How do you grip a protein surface where greasy side chains sit right beside charged ones? A binder has to cover the leucines and valines while accommodating the aspartates and arginines next door. That is the problem posed by this largely helical site on nuclease SbcCD subunit D from Actinomycetes. Every structure and binding effect here is a model's prediction, and none is an experimental finding.

Here is the target: MRLLHTSDWHLGRSFHGVGMLDAQRNFIEQLLAVVREQSVDVVLIAGDVYDRALPGLDVVKLLDDALVRITDAGAKVVLTSGNHDSAIRLGFASRLLERGGVHLRTRVEDLDSPVLFPLDSDHCAAQPGAPVVAVYGIPYLEPRLVAERLGTQTPSHFDVTQAAVELIREDIARRSEAGPVHSVVLAHTFASGGITSDSERDLSIGGLGAVPLDLFDGFGYTALGHLHGRQELSERVRYSGSPLAYSFSEARHRKVRG

And here is our starting minibinder, 94 residues long: GLSEVLKELAEQGLISVQEIVDFIVHQLILFDRLGVKLSQSDVEGLARTNILWVMYKFGYEATEEEIQEEIQKIKKKVLKEIKKQRPDLYNAIQ

The predicted pose of the binder on its target:
């Protein structure tokens, strides 16, 4: 199974008052070329497809065209929400997208409800006990908003992320009783393992809300968004980086993971 | 009520009912192209989601009765436009 990891599309964003729609169209074309050329099975989008909550019609059409063309090329889509998420993306439309094969993991209630793909090539013939790839999505977790629902005593980024990961591990354990599970975690968060040297479980990374890298130990792959530079924090934990240049340092980066 | 709020937002150039209708029509055509089997309750759900988002975005409150009245007005306009653009989809929506 081949996974493409991308993040932080921010469709509809302007740069110095100038729309970037043509550049975003060009990114979408290059993404689709990779999906076809590399026979990508699943596109993982680790946060923020839209820049704003109610985008203009041309921005909606751009995403709609991309989603349809990704599915026409034979790939499924799994995406999470980021720190720019809105109530509209959590609304009724997400249910309809799910029924169309575009899988959104944007709600705390869905943390332990993975998208399941057969590990073998036959999508319509999953049998009991056959190996699966289970894709879990952790949306951006605002601690004060989710701590009570997750049962944490302290509304910290560490505590809510730890609670989310524990729910995922419990579901993996339960599913593993029925057959092999290859886990993929899609998350929009700041992981501290590669950037700060001395504060893994400490709020001293400041107001950035960083979580220790070791929270993601044991998953088959962890696909992160939130940071725009491509980073390999460990063999199995990565940031894809921004797909579009929003600064001079990002102009040379095109982030596609196969 | 909510109808007056939407008229004021349109006069201010912020958002209009027609823009909401056009957006929902586009969503329905998208979902149809993805192979989603659509119903009239799906149209109502999309109308509700967009109405609630407008209320959230612009800080307005409304009763459930006002929301339901606006849902039915928007659904009627959406279905009229679908019948015009995509009569096959109109006939398939139950």
């Amino acid at each position: 199974m081949r996974l493409l990891h991308t993040s932080d599309w921010h469709l509809g964003r302007s740069f110095h008052g100038v729309g970037m729609l043509d550049a975003q169209r060009n990114f979408i074309e290059q993404l689709l070329a990779v999906v076809r050329e590399q026979s990508v099975d699943v596109v993982l989008i680790a946060g923020d497809v839209y820049d704003r909550a109610l985008p203009g019609l041309d921005v909606v059409k751009l995403l709609d065209d991309a989603l349809v063309r990704i599915t026409d090329a034979g790939a499924k889509v799994v995406l999470t929400s980021g720190n720019h998420d809105s109530a509209i993306r959590l609304g009724f439309a997400s249910r309809l997208l799910e029924r169309g094969g575009v899988h959104l993991r944007t709600r705390v209630e869905d943390l332990d409800s993975p998208v399941l793909f057969p590990l073998d090539s036959d999508h319509c013939a999953a049998q009991p006990g056959a190996p699966v790839v289970a894709v879990y999505g952790i949306p951006y977790l605002e601690p004060r908003l989710v701590a009570e629902r997750l049962g944490t005593q302290t509304p910290s980024h560490f505590d809510v992320t730890q609670a989310a990961v524990e729910l995922i591990r419990e579901d993996i354990a339960r599913r593993s009783e029925a057959g092999p599970v290859h886990s993929v975690v899609l998350a929009h968060t700041f992981a501290s393992g590669g950037i700060t040297s001395d504060s893994e479980r400490d709020l001293s990374i400041g107001g950035l809300g960083a979580v220790p890298l070791d929270l993601f130990d044991g998953f088959g792959y962890t696909a992160l968004g939130h940071l725009h530079g491509r980073q390999e924090l460990s063999e199995r934990v990565r940031y894809s980086g921004s797909p579009l240049a929003y600064s001079f340092s990002e102009a040379r980066h095109r982030k596609v993971r196969g | 009520g909510l109808s007056e709020v939407l008229k004021e937002l349109a006069e201010q150039g912020l958002i209009s009912v027609q823009e909401i209708v056009d957006f929902i029509v586009h969503q329905l055509i998208l979902f149809d192209r993805l192979g989603v089997k659509l119903s009239q309750s799906d149209v109502e759900g999309l109308a509700r989601t967009n109405i609630l988002w407008v209320m959230y975005k612009f800080g307005y409150e409304a009763t459930e009765e006002e929301i339901q009245e606006e849902i039915q007005k928007i659904k009627k306009k959406v279905l009229k436009e679908i019948k015009k653009q995509r009569p096959d989809l109109y006939n398939a929506i139950q």

Mutations are always in the binder, and each design is compared with the baseline, the best design so far.

We begin with L34M. L34, in the binder's second helix, rests against target V68 and T71. The variant is predicted to behave much like the baseline. Methionine keeps V68 and trades T71 for G100, suggesting that a flexible hydrophobe serves about equally well.

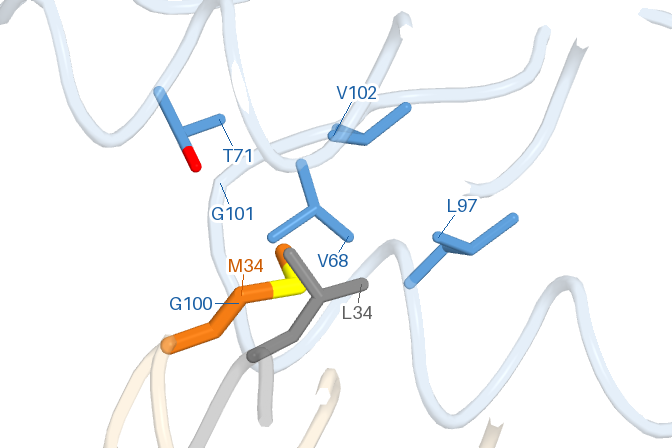
L34M near target V68, T71 and G100, with the old side chain gray, the new one orange and target residues blue. In every panel, a dashed line is a polar contact in that particular model; the text follows the consensus of the predictions, so the two can differ.

D22F replaces an aspartate in the same helix that only grazes target L57. With this mutation, the target should find an essentially unchanged partner, according to the model. The phenylalanine makes no lasting contact, so its extra hydrophobic surface probably goes unused.

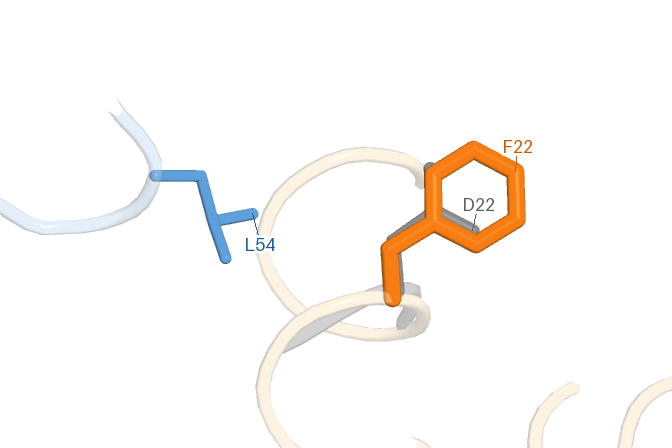
D22F near target L54, with the old binder laid onto the new pose.

W53, in the binder's third helix, lies against target A53, L54 and I88, and we try W53M. This is predicted to leave the binder less able to bind. The model cannot place it reliably, so we have no new contacts to inspect, but methionine may be too slender to replace the broad indole ring.

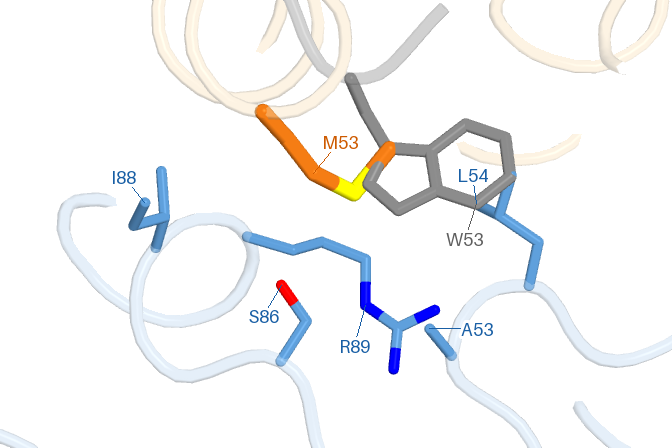
W53M with target A53, L54, I88 and R89.

Now we combine F31R, D42E and L46F. In the second helix, F31 touches target A93, L96 and L97. In the third, L46 meets target F92, A93 and L96, while D42 touches F92 and L96 and forms a salt bridge with R99. The predicted binding call is a large loss, with no dependable arrangement of the complex. Burying arginine among hydrophobes could be costly, though we cannot single out one mutation.

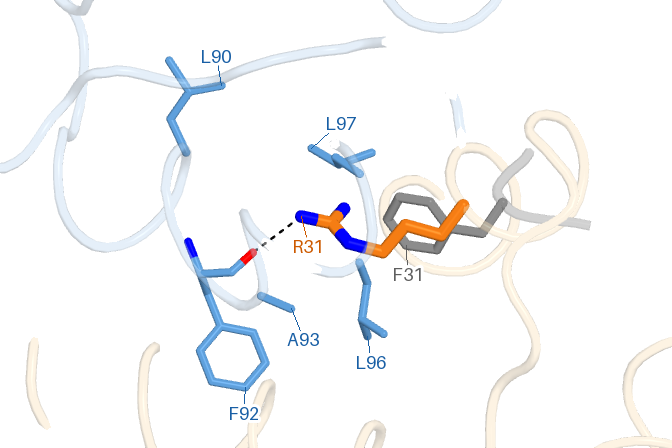
F31R with target A93, L96 and L97.

L46Q alone changes that leucine facing target F92, A93 and L96. In the model, this variant behaves as a compromised binder, and its placement is uncertain. A polar amide likely gives up water here without finding hydrogen bonds in return.

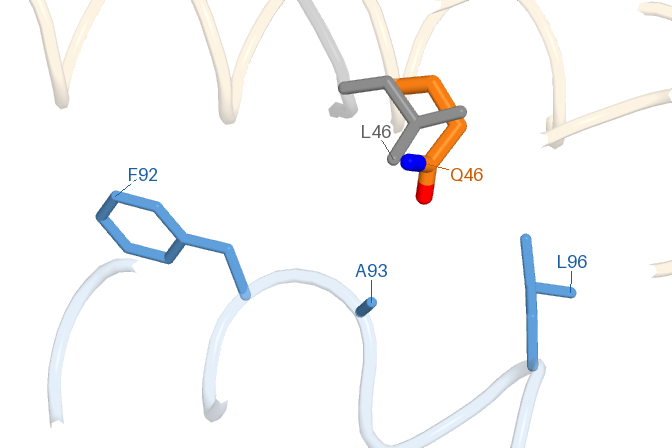
L46Q with target F92, A93 and L96.

With L34V we shorten the leucine beside target V68 and T71. The target is expected to find this partner about the same as the baseline. Valine retains only V68, so the T71 contact seems dispensable.

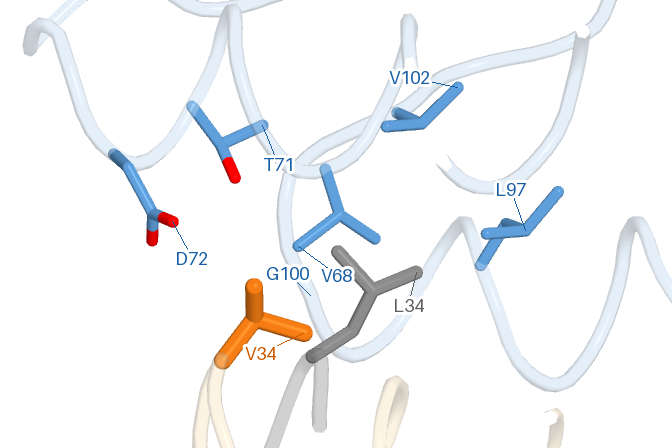
L34V with target V68 and T71.

V36Y changes a valine in the loop between the binder's second and third helices, touching target L96 and R99. The variant is predicted to be far less able to bind. No trustworthy complex emerges; perhaps this corner has no room for an aromatic ring.

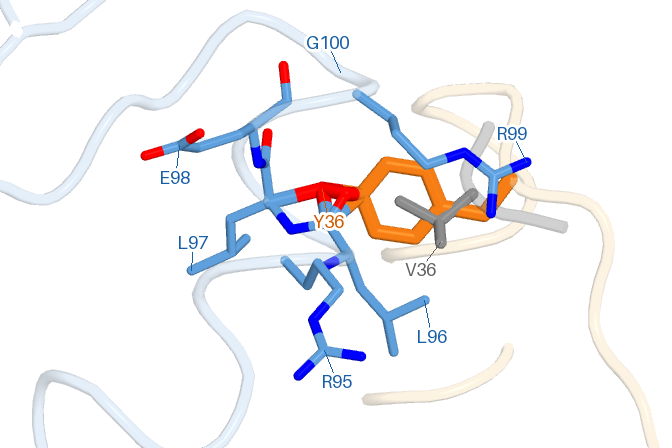
V36Y with target L96 and R99.

D42Y replaces the aspartate that pairs with target R99 and touches F92 and L96. The computed call is a large loss, and the binding geometry is unresolved. Tyrosine removes the negative charge and adds bulk, and either could be responsible.

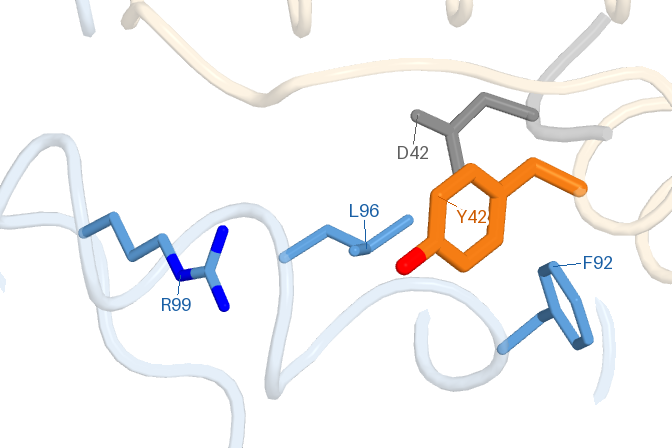
D42Y with target F92, L96 and R99.

Next come L34A, K37I and W53F together. L34 touches target V68 and T71, the loop residue K37 makes a backbone hydrogen bond to target R99, and W53 covers target A53, L54 and I88. This variant is modelled as a weaker binder, without a reliable docking position. Shrinking two hydrophobes may cost packing, but the three effects cannot be separated.

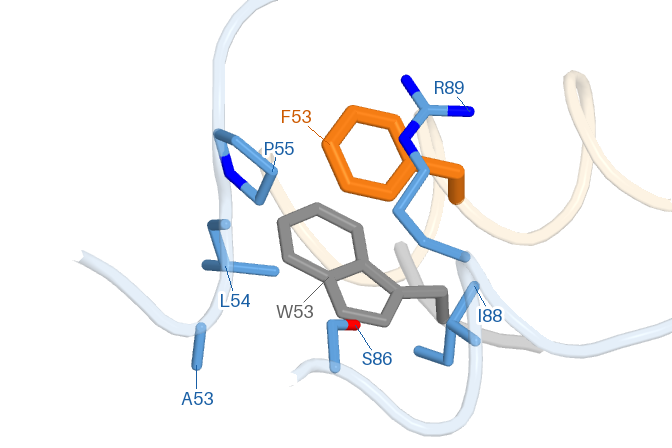
W53F with target A53, L54, I88 and R89.

F31I replaces the ring that meets target A93, L96 and L97. Engineer this in, and the target is predicted to find a far tighter partner. Isoleucine keeps both leucines, binder L30 gains target L67 and L97, and binder R33 pairs with target D65, although K37 loses its hydrogen bond. The smaller hydrophobe plausibly lets the helix settle more closely. This becomes our baseline.

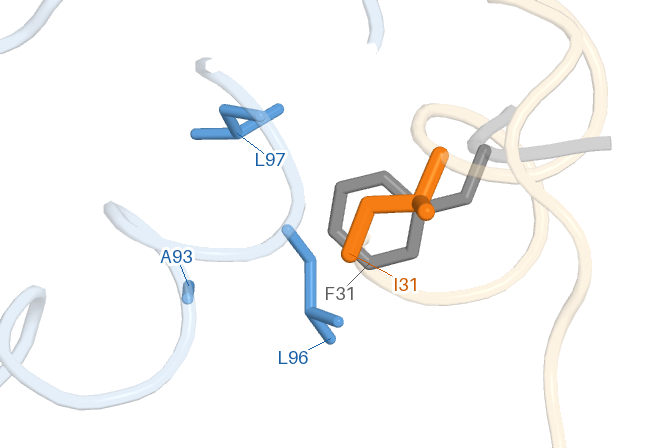
F31I with target A93, L96 and L97.

H26E changes a second-helix histidine that, in this baseline, touches target V60. The variant is expected to be better able to bind. Glutamate lies along target L57, V60 and K61. That wider contact, and perhaps attraction to the lysine, appears to outweigh the like charge of target D64 nearby. We carry it forward.

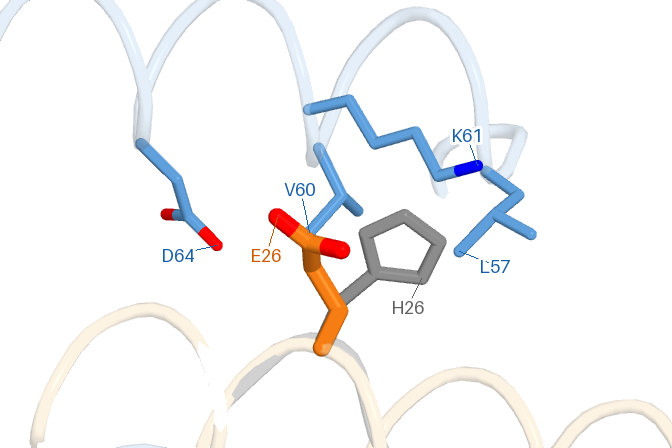
H26E with target L57, V60, K61 and D64.

N50Q lengthens a third-helix asparagine that hydrogen-bonds to target R89. The predicted call is a gain. Glutamine keeps that bond and adds one to the arginine's backbone, probably because an extra methylene gives it the reach. Q50 joins the baseline.

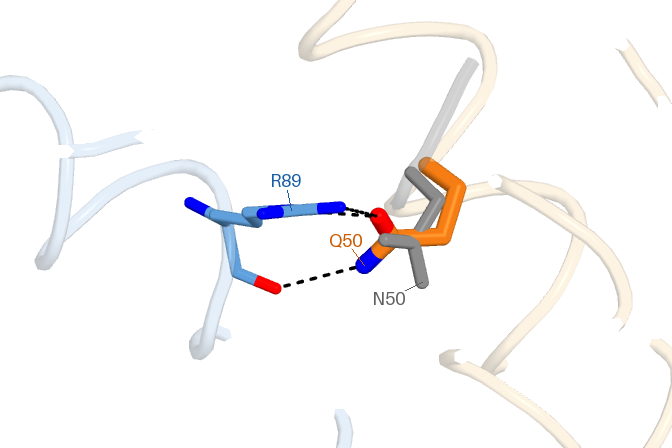
N50Q with target R89.

Now take L30E, R33L and K57R. In the second helix, L30 touches target D64, L67 and L97, while R33 pairs with D65 and touches V68. Binder K57, in the third helix, pairs with target D85. The variant is predicted to behave as a severely compromised binder. E30 loses both leucines and sits near the like-charged D64, L33 keeps only V68, and R57 meets target L54 instead of D85. Repulsion, lost packing and two missing salt bridges could all contribute.

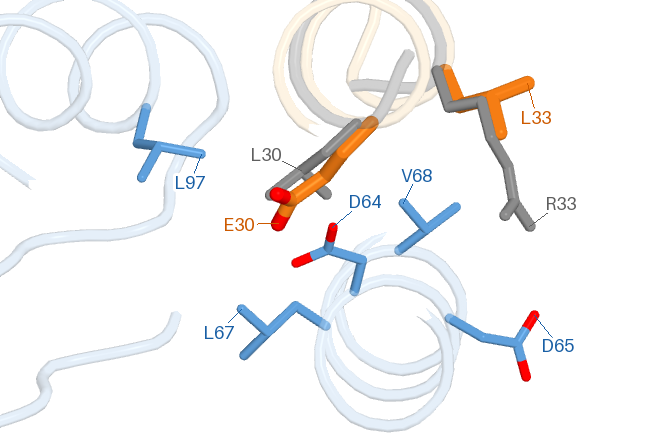
L30E and R33L with target D64, D65, L67, V68 and L97.

Y56E replaces a third-helix tyrosine lying against target H84 and I88. The model expects the target to find a virtually unchanged partner. Glutamate keeps both contacts and hydrogen-bonds to H84, which may compensate for losing the ring. The baseline keeps its tyrosine.

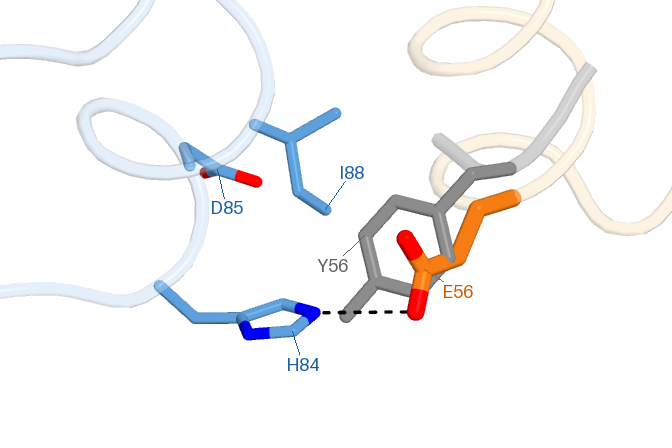
Y56E with target H84 and I88.

We next combine Q27L, L46I and Q94N. Q27, in the second helix, skims target R89, L90 and A93; L46 now touches target F92 and A93; and the terminal Q94 has no stable contact. The variant is predicted to be better able to bind. L27 settles against target L90 and A93, I46 keeps the same partners, and N94 stays free. Binder F23 also gains target L90, V36 gains L96, and T49 hydrogen-bonds to the R89 backbone. The new leucine is a plausible cause, but it is not tested alone. All three enter the baseline.

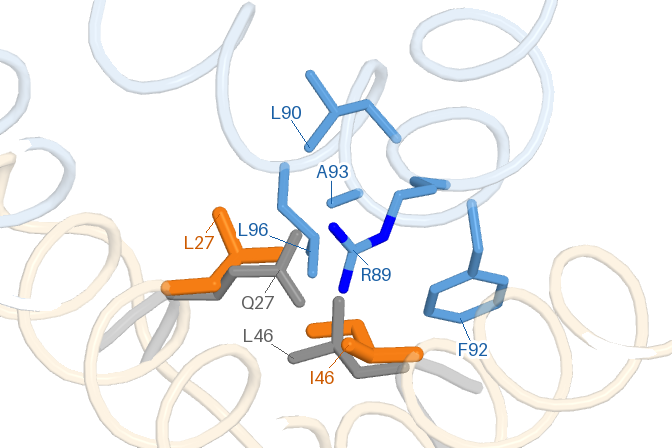
L46I and Q27L with target L90, F92 and A93.

K37R changes the loop lysine, which by now only brushes target R99. The computed call is no real change, and we keep lysine. Arginine finds no steady partner, so the swap presumably has little to act on.

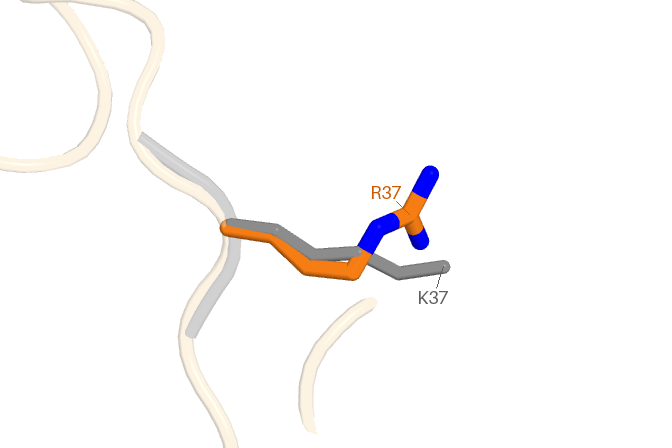
K37R, with no target residue close enough to be drawn.

Consider I15V, I46L and K57Y together. The binder's loop residue I15 touches target L54, I46 meets target F92 and A93, and K57 pairs with target D85. This variant is predicted to behave as a poorer binder. V15 hardly reaches L54, L46 keeps the same partners, and Y57 exchanges the salt bridge for contact with target A53. The contacts gained by binder L27 with L90, V36 with L96 and T49 with the R89 backbone also disappear. Several small losses may add up, with no one mutation clearly responsible.

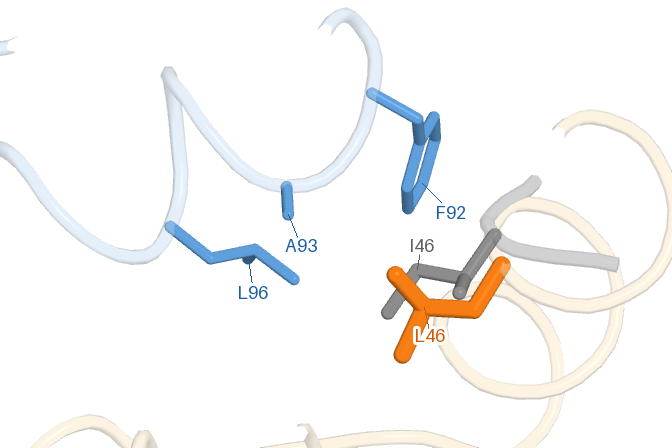
I46L with target F92, A93 and L96.

The best design overall therefore carries H26E, Q27L, F31I, L46I, N50Q and Q94N. It is predicted to bind far better than the start, with a confidently modelled interface.

Its sequence is: GLSEVLKELAEQGLISVQEIVDFIVELLILIDRLGVKLSQSDVEGIARTQILWVMYKFGYEATEEEIQEEIQKIKKKVLKEIKKQRPDLYNAIN

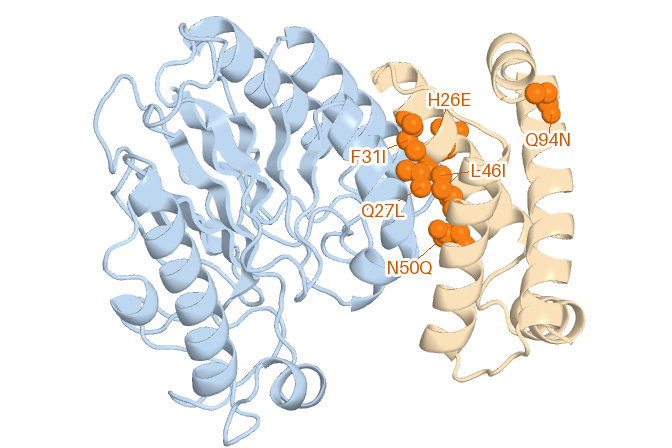
The final complex, with the target pale blue, the binder pale orange and side chains that differ from the start as orange spheres.

So what does this target want? The predictions favor aliphatic side chains at binder positions 27, 30, 31 and 46, covering target L67, L90, F92, A93, L96 and L97. The clearest single lesson is isoleucine over phenylalanine at 31. Position 34 accepts leucine, methionine or valine, while 36 prefers valine to tyrosine and 53 prefers tryptophan to methionine.

Around that core, they favor binder E26 along target K61 and Q50 reaching the backbone of target R89. Binder R33 and K57, paired with target D65 and D85, seem worth keeping, though they are only changed in combinations. So does binder D42, even though its salt bridge is absent from the final complex. Binder positions 22, 37 and 56 tolerate the substitutions tried.

The predictions argue against glutamine at 46, tyrosine at 36 or 42 and, more tentatively, charges at 30 or 31, where the binder faces the target's leucines.